# Editing a nanobody against a fibronectin type III-like domain

The target is a fibronectin type III-like domain-containing protein from Bacteroidota.

Target sequence: MSFKIDIKNTGNIDADEVAQVYVKYPSLDRMPLKELKGFERKTIRKGDTQTFEFKIPLEELMKWDLKANKFMLYKGEYRIFIGGNSDDEQLTAEFQIK

Starting nanobody, numbered sequentially along the chain: QVQLQESGGGLVQAGDSLRLSCAASGRISSNHAMGWFRQAPGKEREFVAASRDINLYRDSVKGRFTISRNNAKNTVYLQMNSLKPEDTAVYYCVASDEESVTIASGSSSYAYWGQGTQVTVSS

Computed backbone of the complex, before any changes:
């Protein structure tokens, strides 16, 4: 799956901007930490906007299942948290594995 | 060509709900992204939510707003719950012009824009 976010440098100088992508799994709701699945850094000139694109193949979301003795893509609702440096750069995505 | 028609805006009190609808005419499939931007008086347009293969939300509305889609009717909906005065804005329906375009929060990714529908939330 893929998605894009735009990040604008509203500051007074050129700066590195960082976007991070975390995934919350349906079977891991008790875990306090989200799993990092994407990271991208770009230098953005003052006043400019850059587009950050993330691709997360579904196979990277598979977990080893001890009972089945294989990797499985667990069914349920997944949430993706996408964050830049400012509050207006924060996004949440969701999708369902049926 | 694609034309977008919004409905469901209005004046409500804080805490109320509204459901916005946007019907697309022309060639729109489940592979086109559809969504919503908003613009409050004196502010820039901002991303609210979009839907294609995933649902993408501005974090400040996640949990209160829900985007949904009826692909058979080429219609996107925005269910807005627990409305606050800061949600007051013109809400624009948007759609991508290309299939297989990655879903995006940037306004430049959407070629088609509706006329907008006013949502006003009084305290």
């Amino acid at each position: 799956m893929s998605f894009k976010i735009d990040i604008k440098n509203t500051g007074n100088i050129d700066a590195d901007e960082v976007a991070q992508v975390y995934v919350k799994y349906p079977s891991l709701d008790r875990m306090p930490l989200k799993e990092l699945k994407g990271f991208e850094r770009k230098t953005i000139r003052k006043g400019d906007t850059q587009t950050f694109e993330f691709k997360i193949p579904l196979e990277e979301l598979m977990k080893w299942d001890l009972k089945a003795n294989k990797f499985m893509l667990y069914k349920g609702e997944y949430r993706i948290f996408i964050g830049g440096n400012s509050d207006d750069e924060q996004l949440t995505a969701e999708f369902q594995i049926k | 060509q694609v034309q977008l028609q919004e409905s469901g805006g209005g004046l409500v009190q804080a805490g109320d709900s509204l459901r916005l609808s946007c019907a697309a005419s022309g060639r729109i499939s489940s592979n086109h992204a559809m969504g919503w931007f908003r613009q409050a008086p004196g502010k820039e347009r901002e991303f609210v939510a979009a839907s294609r293969d995933i649902n993408l939300y501005r974090d400040s509305v996640k949990g209160r707003f829900t985007i949904s889609r009826n692909n058979a009717k080429n219609t996107v909906y925005l269910q807005m719950n627990s409305l606050k005065p800061e949600d007051t804005a013109v809400y624009y329906c948007v759609a991508s012009d290309e299939e297989s375009v990655t879903i995006a929060s940037g306004s430049s990714s959407y070629a088609y824009w509706g006329q907008g529908t006013q949502v006003t939330v009084s305290s």

All structures and binding outcomes here are computer predictions, not measurements.

## Round 1: A to S at position 104

Q: The binder's A104, in CDR3, rests against target K4. What does adding a hydroxyl do?

A: Predicted binding is unchanged. Serine keeps the same contact and its hydroxyl finds no target partner, so A104 stays.

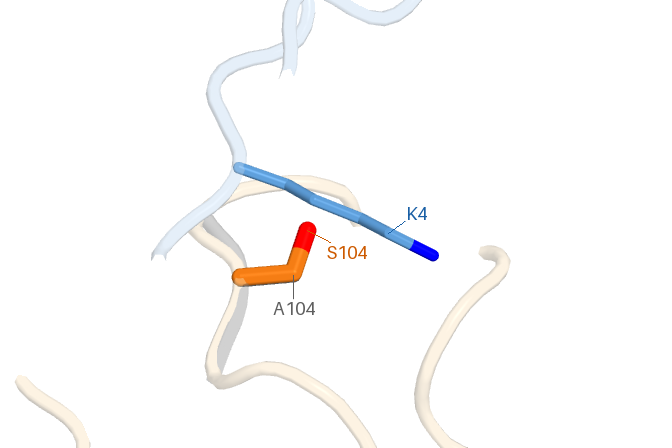
A to S at position 104 beside target K4, with the old side chain gray, the new one orange and target residues blue. These views use one predicted model apiece and draw its polar contacts as dashes; the text follows the consensus of the predictions, so the two can differ.

## Round 2: I to V at position 54, N to K at position 55

Q: In CDR2, I54 lies against target F3 and F95, and N55 forms a backbone hydrogen bond with target E94. How do a smaller hydrophobe and a positive charge fare?

A: Predicted binding is improved, and both edits are carried forward. V54 keeps both aromatic contacts and adds target A93, while K55 keeps the backbone bond. Binder D59 gains a hydrogen bond to the target's T92 backbone, though Y57 loses touch with E94. Valine may fit more neatly, or lysine may suit the acidic E94; the two effects cannot be separated.

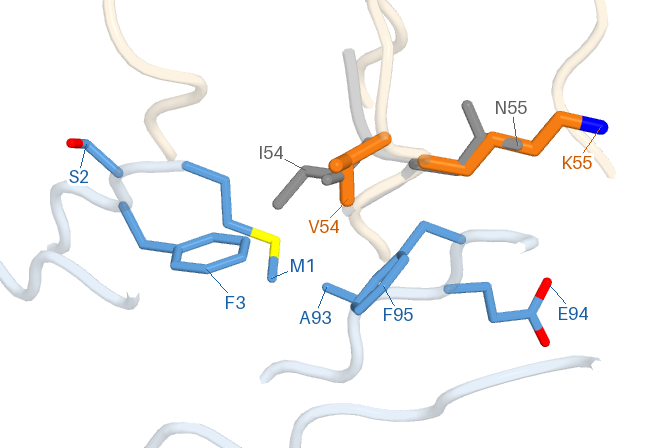
I to V at position 54 and N to K at position 55, with target F3, A93, E94 and F95.

## Round 3: V to Y at position 54, R to Y at position 58

Q: V54 touches target F3, A93 and F95, while R58, also in CDR2, only grazes target D88, Q90 and L91. What happens with tyrosine at both?

A: The pair is computed to be strongly unfavorable and is dropped. Y54 reaches target M1 and bonds to the S2 backbone but leaves F95. Y58 bonds to the D88 backbone and lies against D88 and L91. Meanwhile, binder D59 loses L91 and its bond to the T92 backbone, and I103 loses F3. The rings may gain their contacts by unsettling more valuable ones.

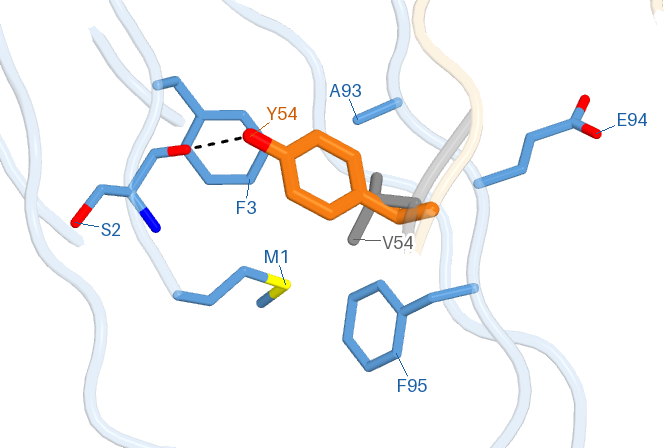
V to Y at position 54, with target M1, S2, F3, A93 and F95.

## Round 4: K to E at position 55

Q: K55 pairs with target E94 through the backbone. Does the charge of its side chain matter?

A: Predicted binding is sharply reduced, so K55 stays. The backbone bond survives, V54 gains target M1, and R58 gains a salt bridge with target D88. The likely cost is repulsion between the new glutamate and E94, which neither asparagine nor lysine would suffer.

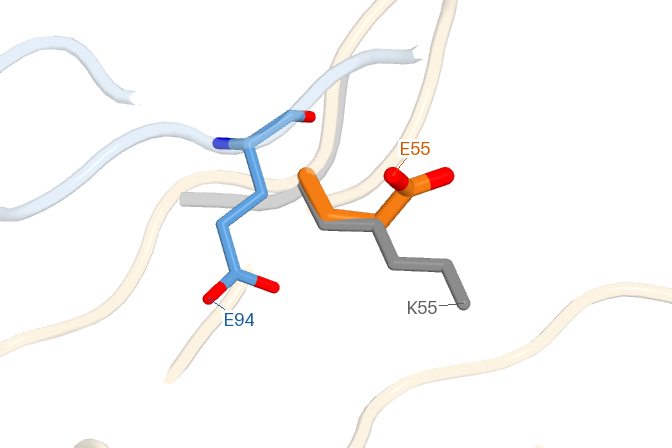
K to E at position 55, beside target E94.

## Round 5: I to F at position 103, S to P at position 105

Q: In CDR3, I103 touches target F3, and both I103 and S105 form backbone bonds with target K4. S105 also bonds to the D6 backbone and touches L91. What do phenylalanine and proline do here?

A: They are predicted to be very damaging and are discarded. The binder has no reliable placement on the target. Proline lacks a backbone NH and could break the strand pairing, though phenylalanine's bulk may also contribute.

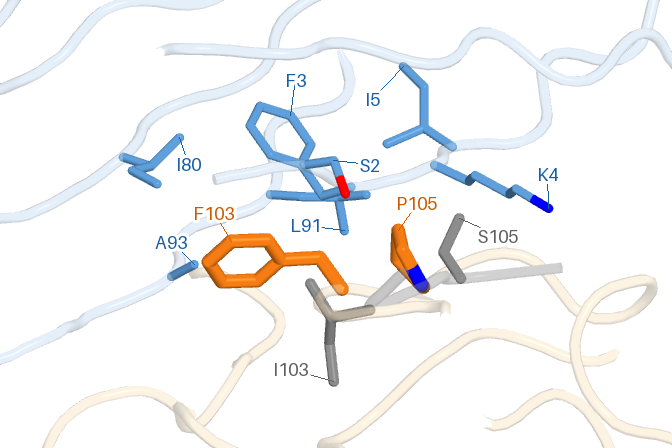
I to F at position 103 and S to P at position 105, with target F3, K4, I5 and L91.

## Round 6: L to F at position 56

Q: L56, in CDR2, sits against target L91 and A93. How does a larger hydrophobe compare?

A: The predicted effect is strongly negative, and leucine stays. F56 adds target F3, I82 and T92, and R58 forms a salt bridge with D88, but D59 loses its bond to the T92 backbone. The ring probably crowds the site and shifts the neighboring backbone, so more contact need not mean a better fit.

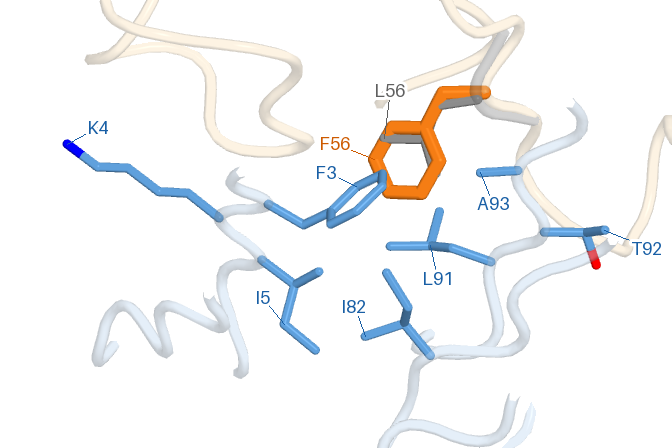
L to F at position 56, with target F3, I82, L91, T92 and A93.

## Round 7: L to W at position 56, S to Y at position 108

Q: L56 contacts target L91 and A93, while S108, in CDR3, just brushes target D6. What follows from making both aromatic?

A: This is expected to hurt badly, and neither edit is kept. No dependable bound arrangement emerges. Given the phenylalanine result, crowding by tryptophan is a plausible cause, but tyrosine's share is unknown.

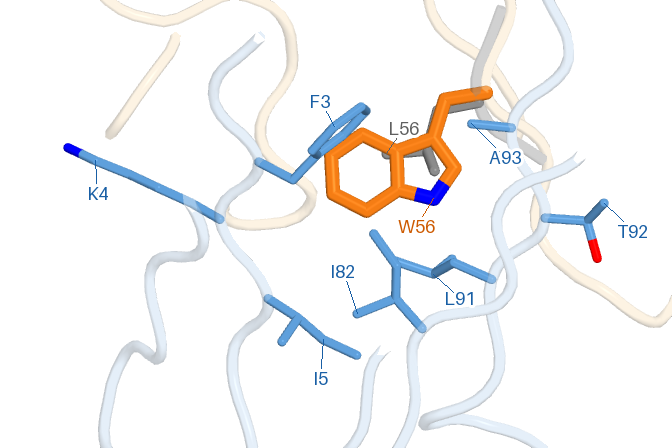
L to W at position 56, with target F3, I82, L91 and A93.

## Round 8: G to S at position 106

Q: G106, in CDR3, makes only glancing contact with target D6. What does a small polar side chain bring?

A: It is predicted to be tolerated, with no clear gain, so glycine stays. S106 touches target K4 and hydrogen-bonds to D6. That bond may merely replace one the groups would make with water.

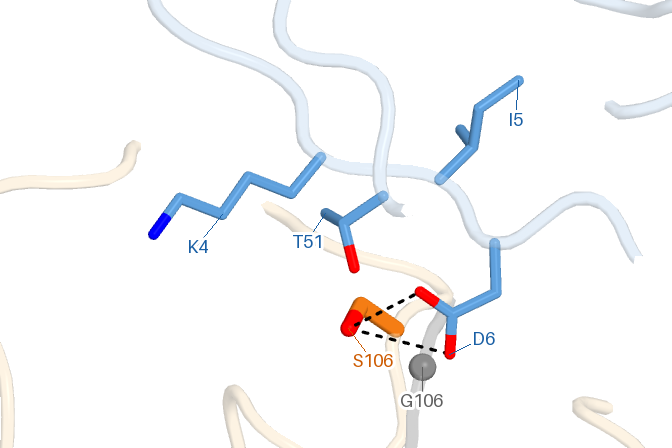
G to S at position 106, with target K4 and D6.

## Round 9: Y to K at position 57

Q: Y57, in CDR2, forms a backbone bond with target T92. How does lysine do in its place?

A: Predicted binding is reduced, and Y57 remains. K57 makes the same bond, so the contacts do not explain the loss. Tyrosine may help hold this segment in an extended shape.

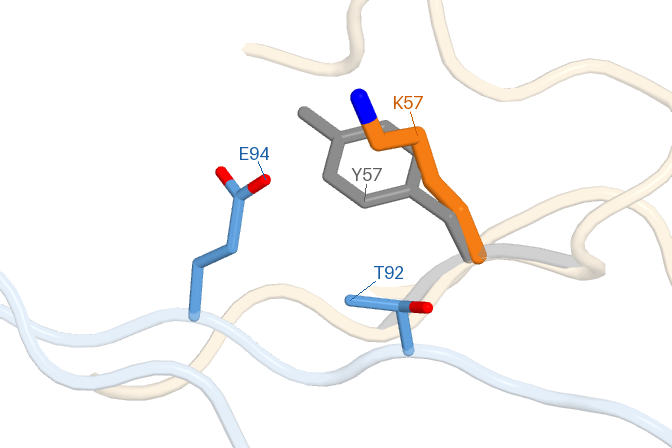
Y to K at position 57, with target T92 and E94.

## Round 10: T to M at position 102, S to F at position 105

Q: T102, in CDR3, touches target S2, and S105 contacts target K4, D6 and L91. What if both become larger and nonpolar?

A: The combination is computed to be highly unfavorable and is set aside. The model cannot place the binder with confidence. F105 cannot make serine's side-chain hydrogen bond and may be too large, but M102 could also be responsible.

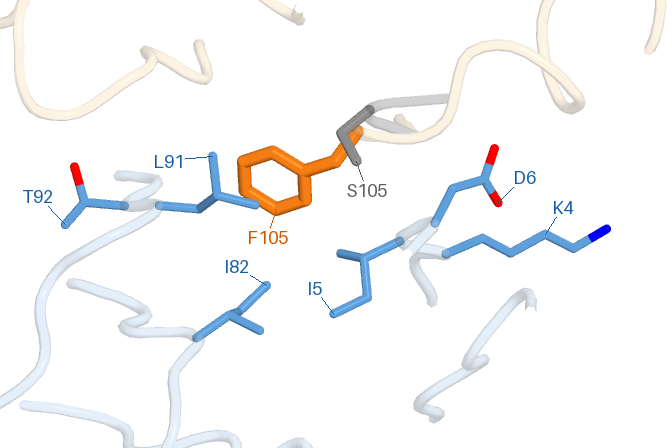
S to F at position 105, with target K4, D6, I82 and L91.

## Round 11: D to N at position 59, S to L at position 105

Q: D59, in CDR2, pairs with the target's Q90 backbone, touches Q90 and L91, and bonds to both the backbone and side chain of T92. S105 lies along target K4 and D6, beside L91. How do asparagine and leucine fare?

A: Predicted binding falls steeply, and both are dropped. The bound position is again uncertain. Asparagine turns a hydrogen-bond acceptor into a donor, and leucine replaces a hydroxyl with bulk; either could disrupt the interface.

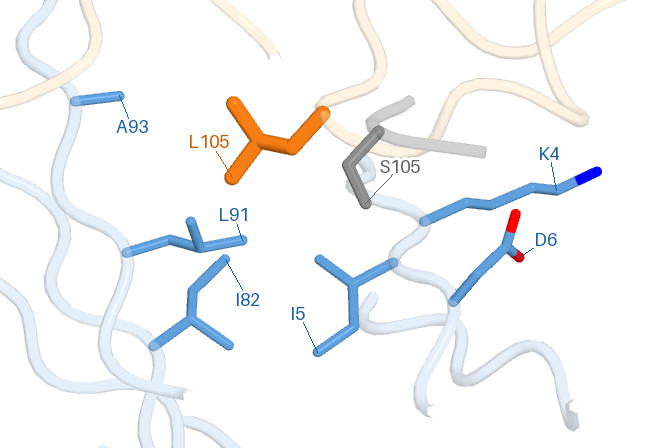
S to L at position 105, with target K4, D6, I82 and L91.

## Round 12: T to S at position 102, S to P at position 105

Q: T102 rests against target S2, and S105 bonds to the backbone at target K4 and D6. What comes of trimming one and making the other proline?

A: The predicted effect is severely negative, so the best design so far stands. No trustworthy complex results. Proline is shared with round 5 and is the likelier cause, although it is never tested alone.

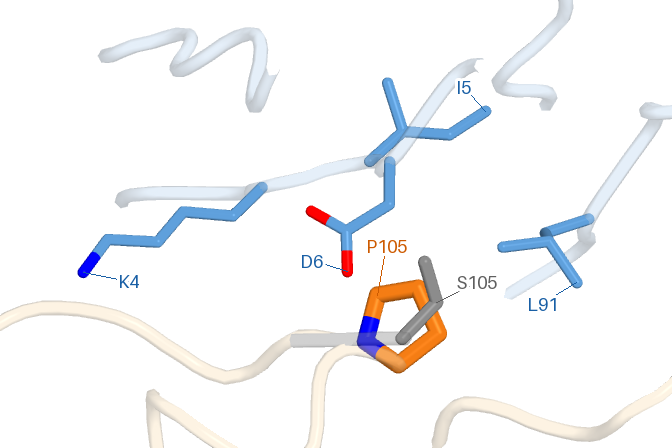
S to P at position 105, with target K4, I5, D6 and L91.

## Round 13: T to L at position 102, A to W at position 104

Q: T102 and A104 lie against target S2 and K4, respectively. What does enlarging both do?

A: It is expected to hurt greatly, and neither edit is retained. The binder's position cannot be predicted reliably. Serine is tolerated at 104, but tryptophan may be too bulky, or leucine may fit poorly at 102.

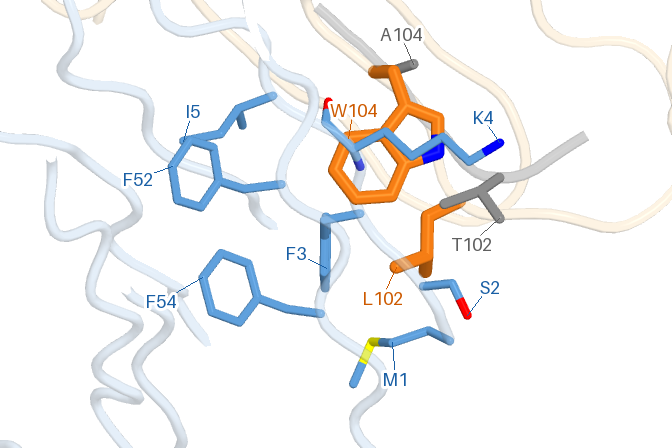
A to W at position 104 and T to L at position 102, laid onto the earlier design's pose, with target S2, F3 and K4.

## Round 14: V to E at position 101

Q: V101, in CDR3, has no consistent contact with the target. What does glutamate do there?

A: The edit is predicted to be advantageous and joins the best design so far. E101 forms a backbone bond with target S2, apparently extending the pairing along that strand. Since the bond does not involve the side chain, glutamate may act by changing how the loop sits.

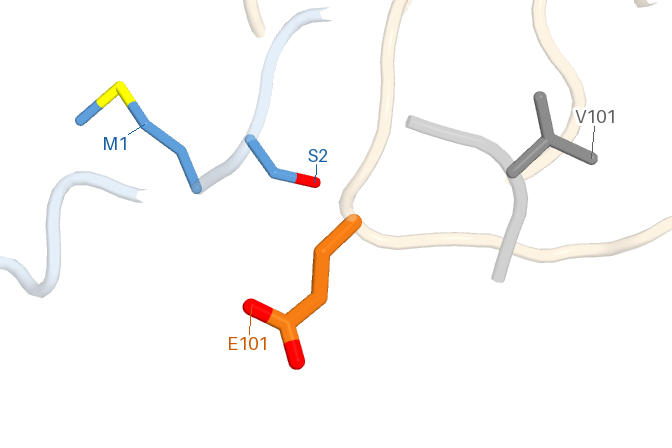
V to E at position 101, with the old binder laid onto the new pose, beside target M1 and S2.

## Round 15: D to V at position 53, S to R at position 108

Q: D53, in CDR2, skims target F95, and S108 skims target D6. How do valine and arginine compare?

A: Predicted binding is essentially unchanged, and the edits are not kept. V53 makes no lasting target contact, R108 hydrogen-bonds to target T51, and S105 loses L91. Both positions may be too peripheral to matter much, or their effects may cancel.

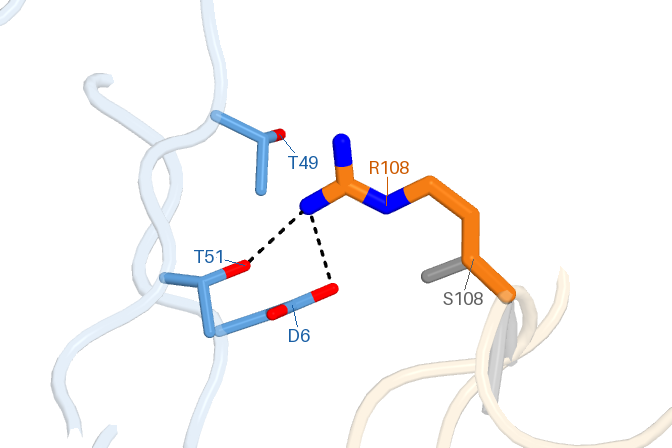
S to R at position 108, with target D6, T49 and T51.

## Round 16: S to R at position 108

Q: S108 lightly touches target D6. What does arginine do by itself?

A: It is computed to be neutral, so serine stays. R108 forms a salt bridge with D6 and a hydrogen bond with T51. Shedding water and restraining a flexible side chain may offset those gains.

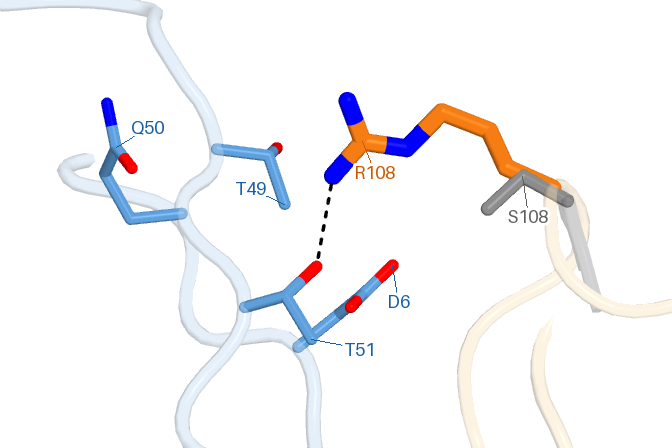
S to R at position 108 alone, with target D6 and T51.

## The overall best design

The best design comes from round 14 and carries I to V at position 54, N to K at position 55 and V to E at position 101. Its predicted binding is greatly improved over the start, and its interface is modelled with confidence.

Final sequence: QVQLQESGGGLVQAGDSLRLSCAASGRISSNHAMGWFRQAPGKEREFVAASRDVKLYRDSVKGRFTISRNNAKNTVYLQMNSLKPEDTAVYYCVASDEESETIASGSSSYAYWGQGTQVTVSS

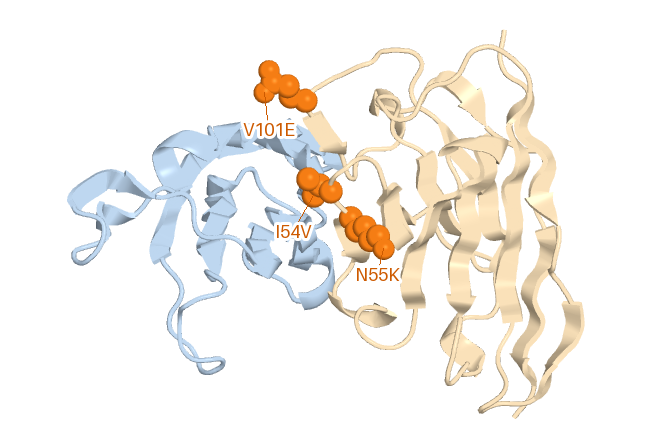
The final complex, with the target pale blue, the binder pale orange and side chains that differ from the start as orange spheres.

## What this target wants

The predictions favor backbone pairing along two target strands. Binder K55, Y57 and D59 pair with target E94, T92 and Q90, while E101, I103 and S105 pair with target S2 and K4. The framework adds F47 against target L91, and salt bridges from E44 to target K8 and from K62 to target E94.

Between the strands, the predictions favor moderate aliphatic side chains, V54, L56 and I103, against target F3, L91, A93 and F95. They prefer lysine to glutamate at 55, tyrosine to lysine at 57, and glutamate to valine at 101. Small residues suit 104. T102, S105 and D59 are best retained, though they are only tested in paired edits.

The features to avoid, by prediction, are a negative charge at 55, an aromatic ring at 56, and probably proline or bulk at 105 and large rings at 54, 103 and 104. Extra polar contacts from 106 or 108 bring no computed gain.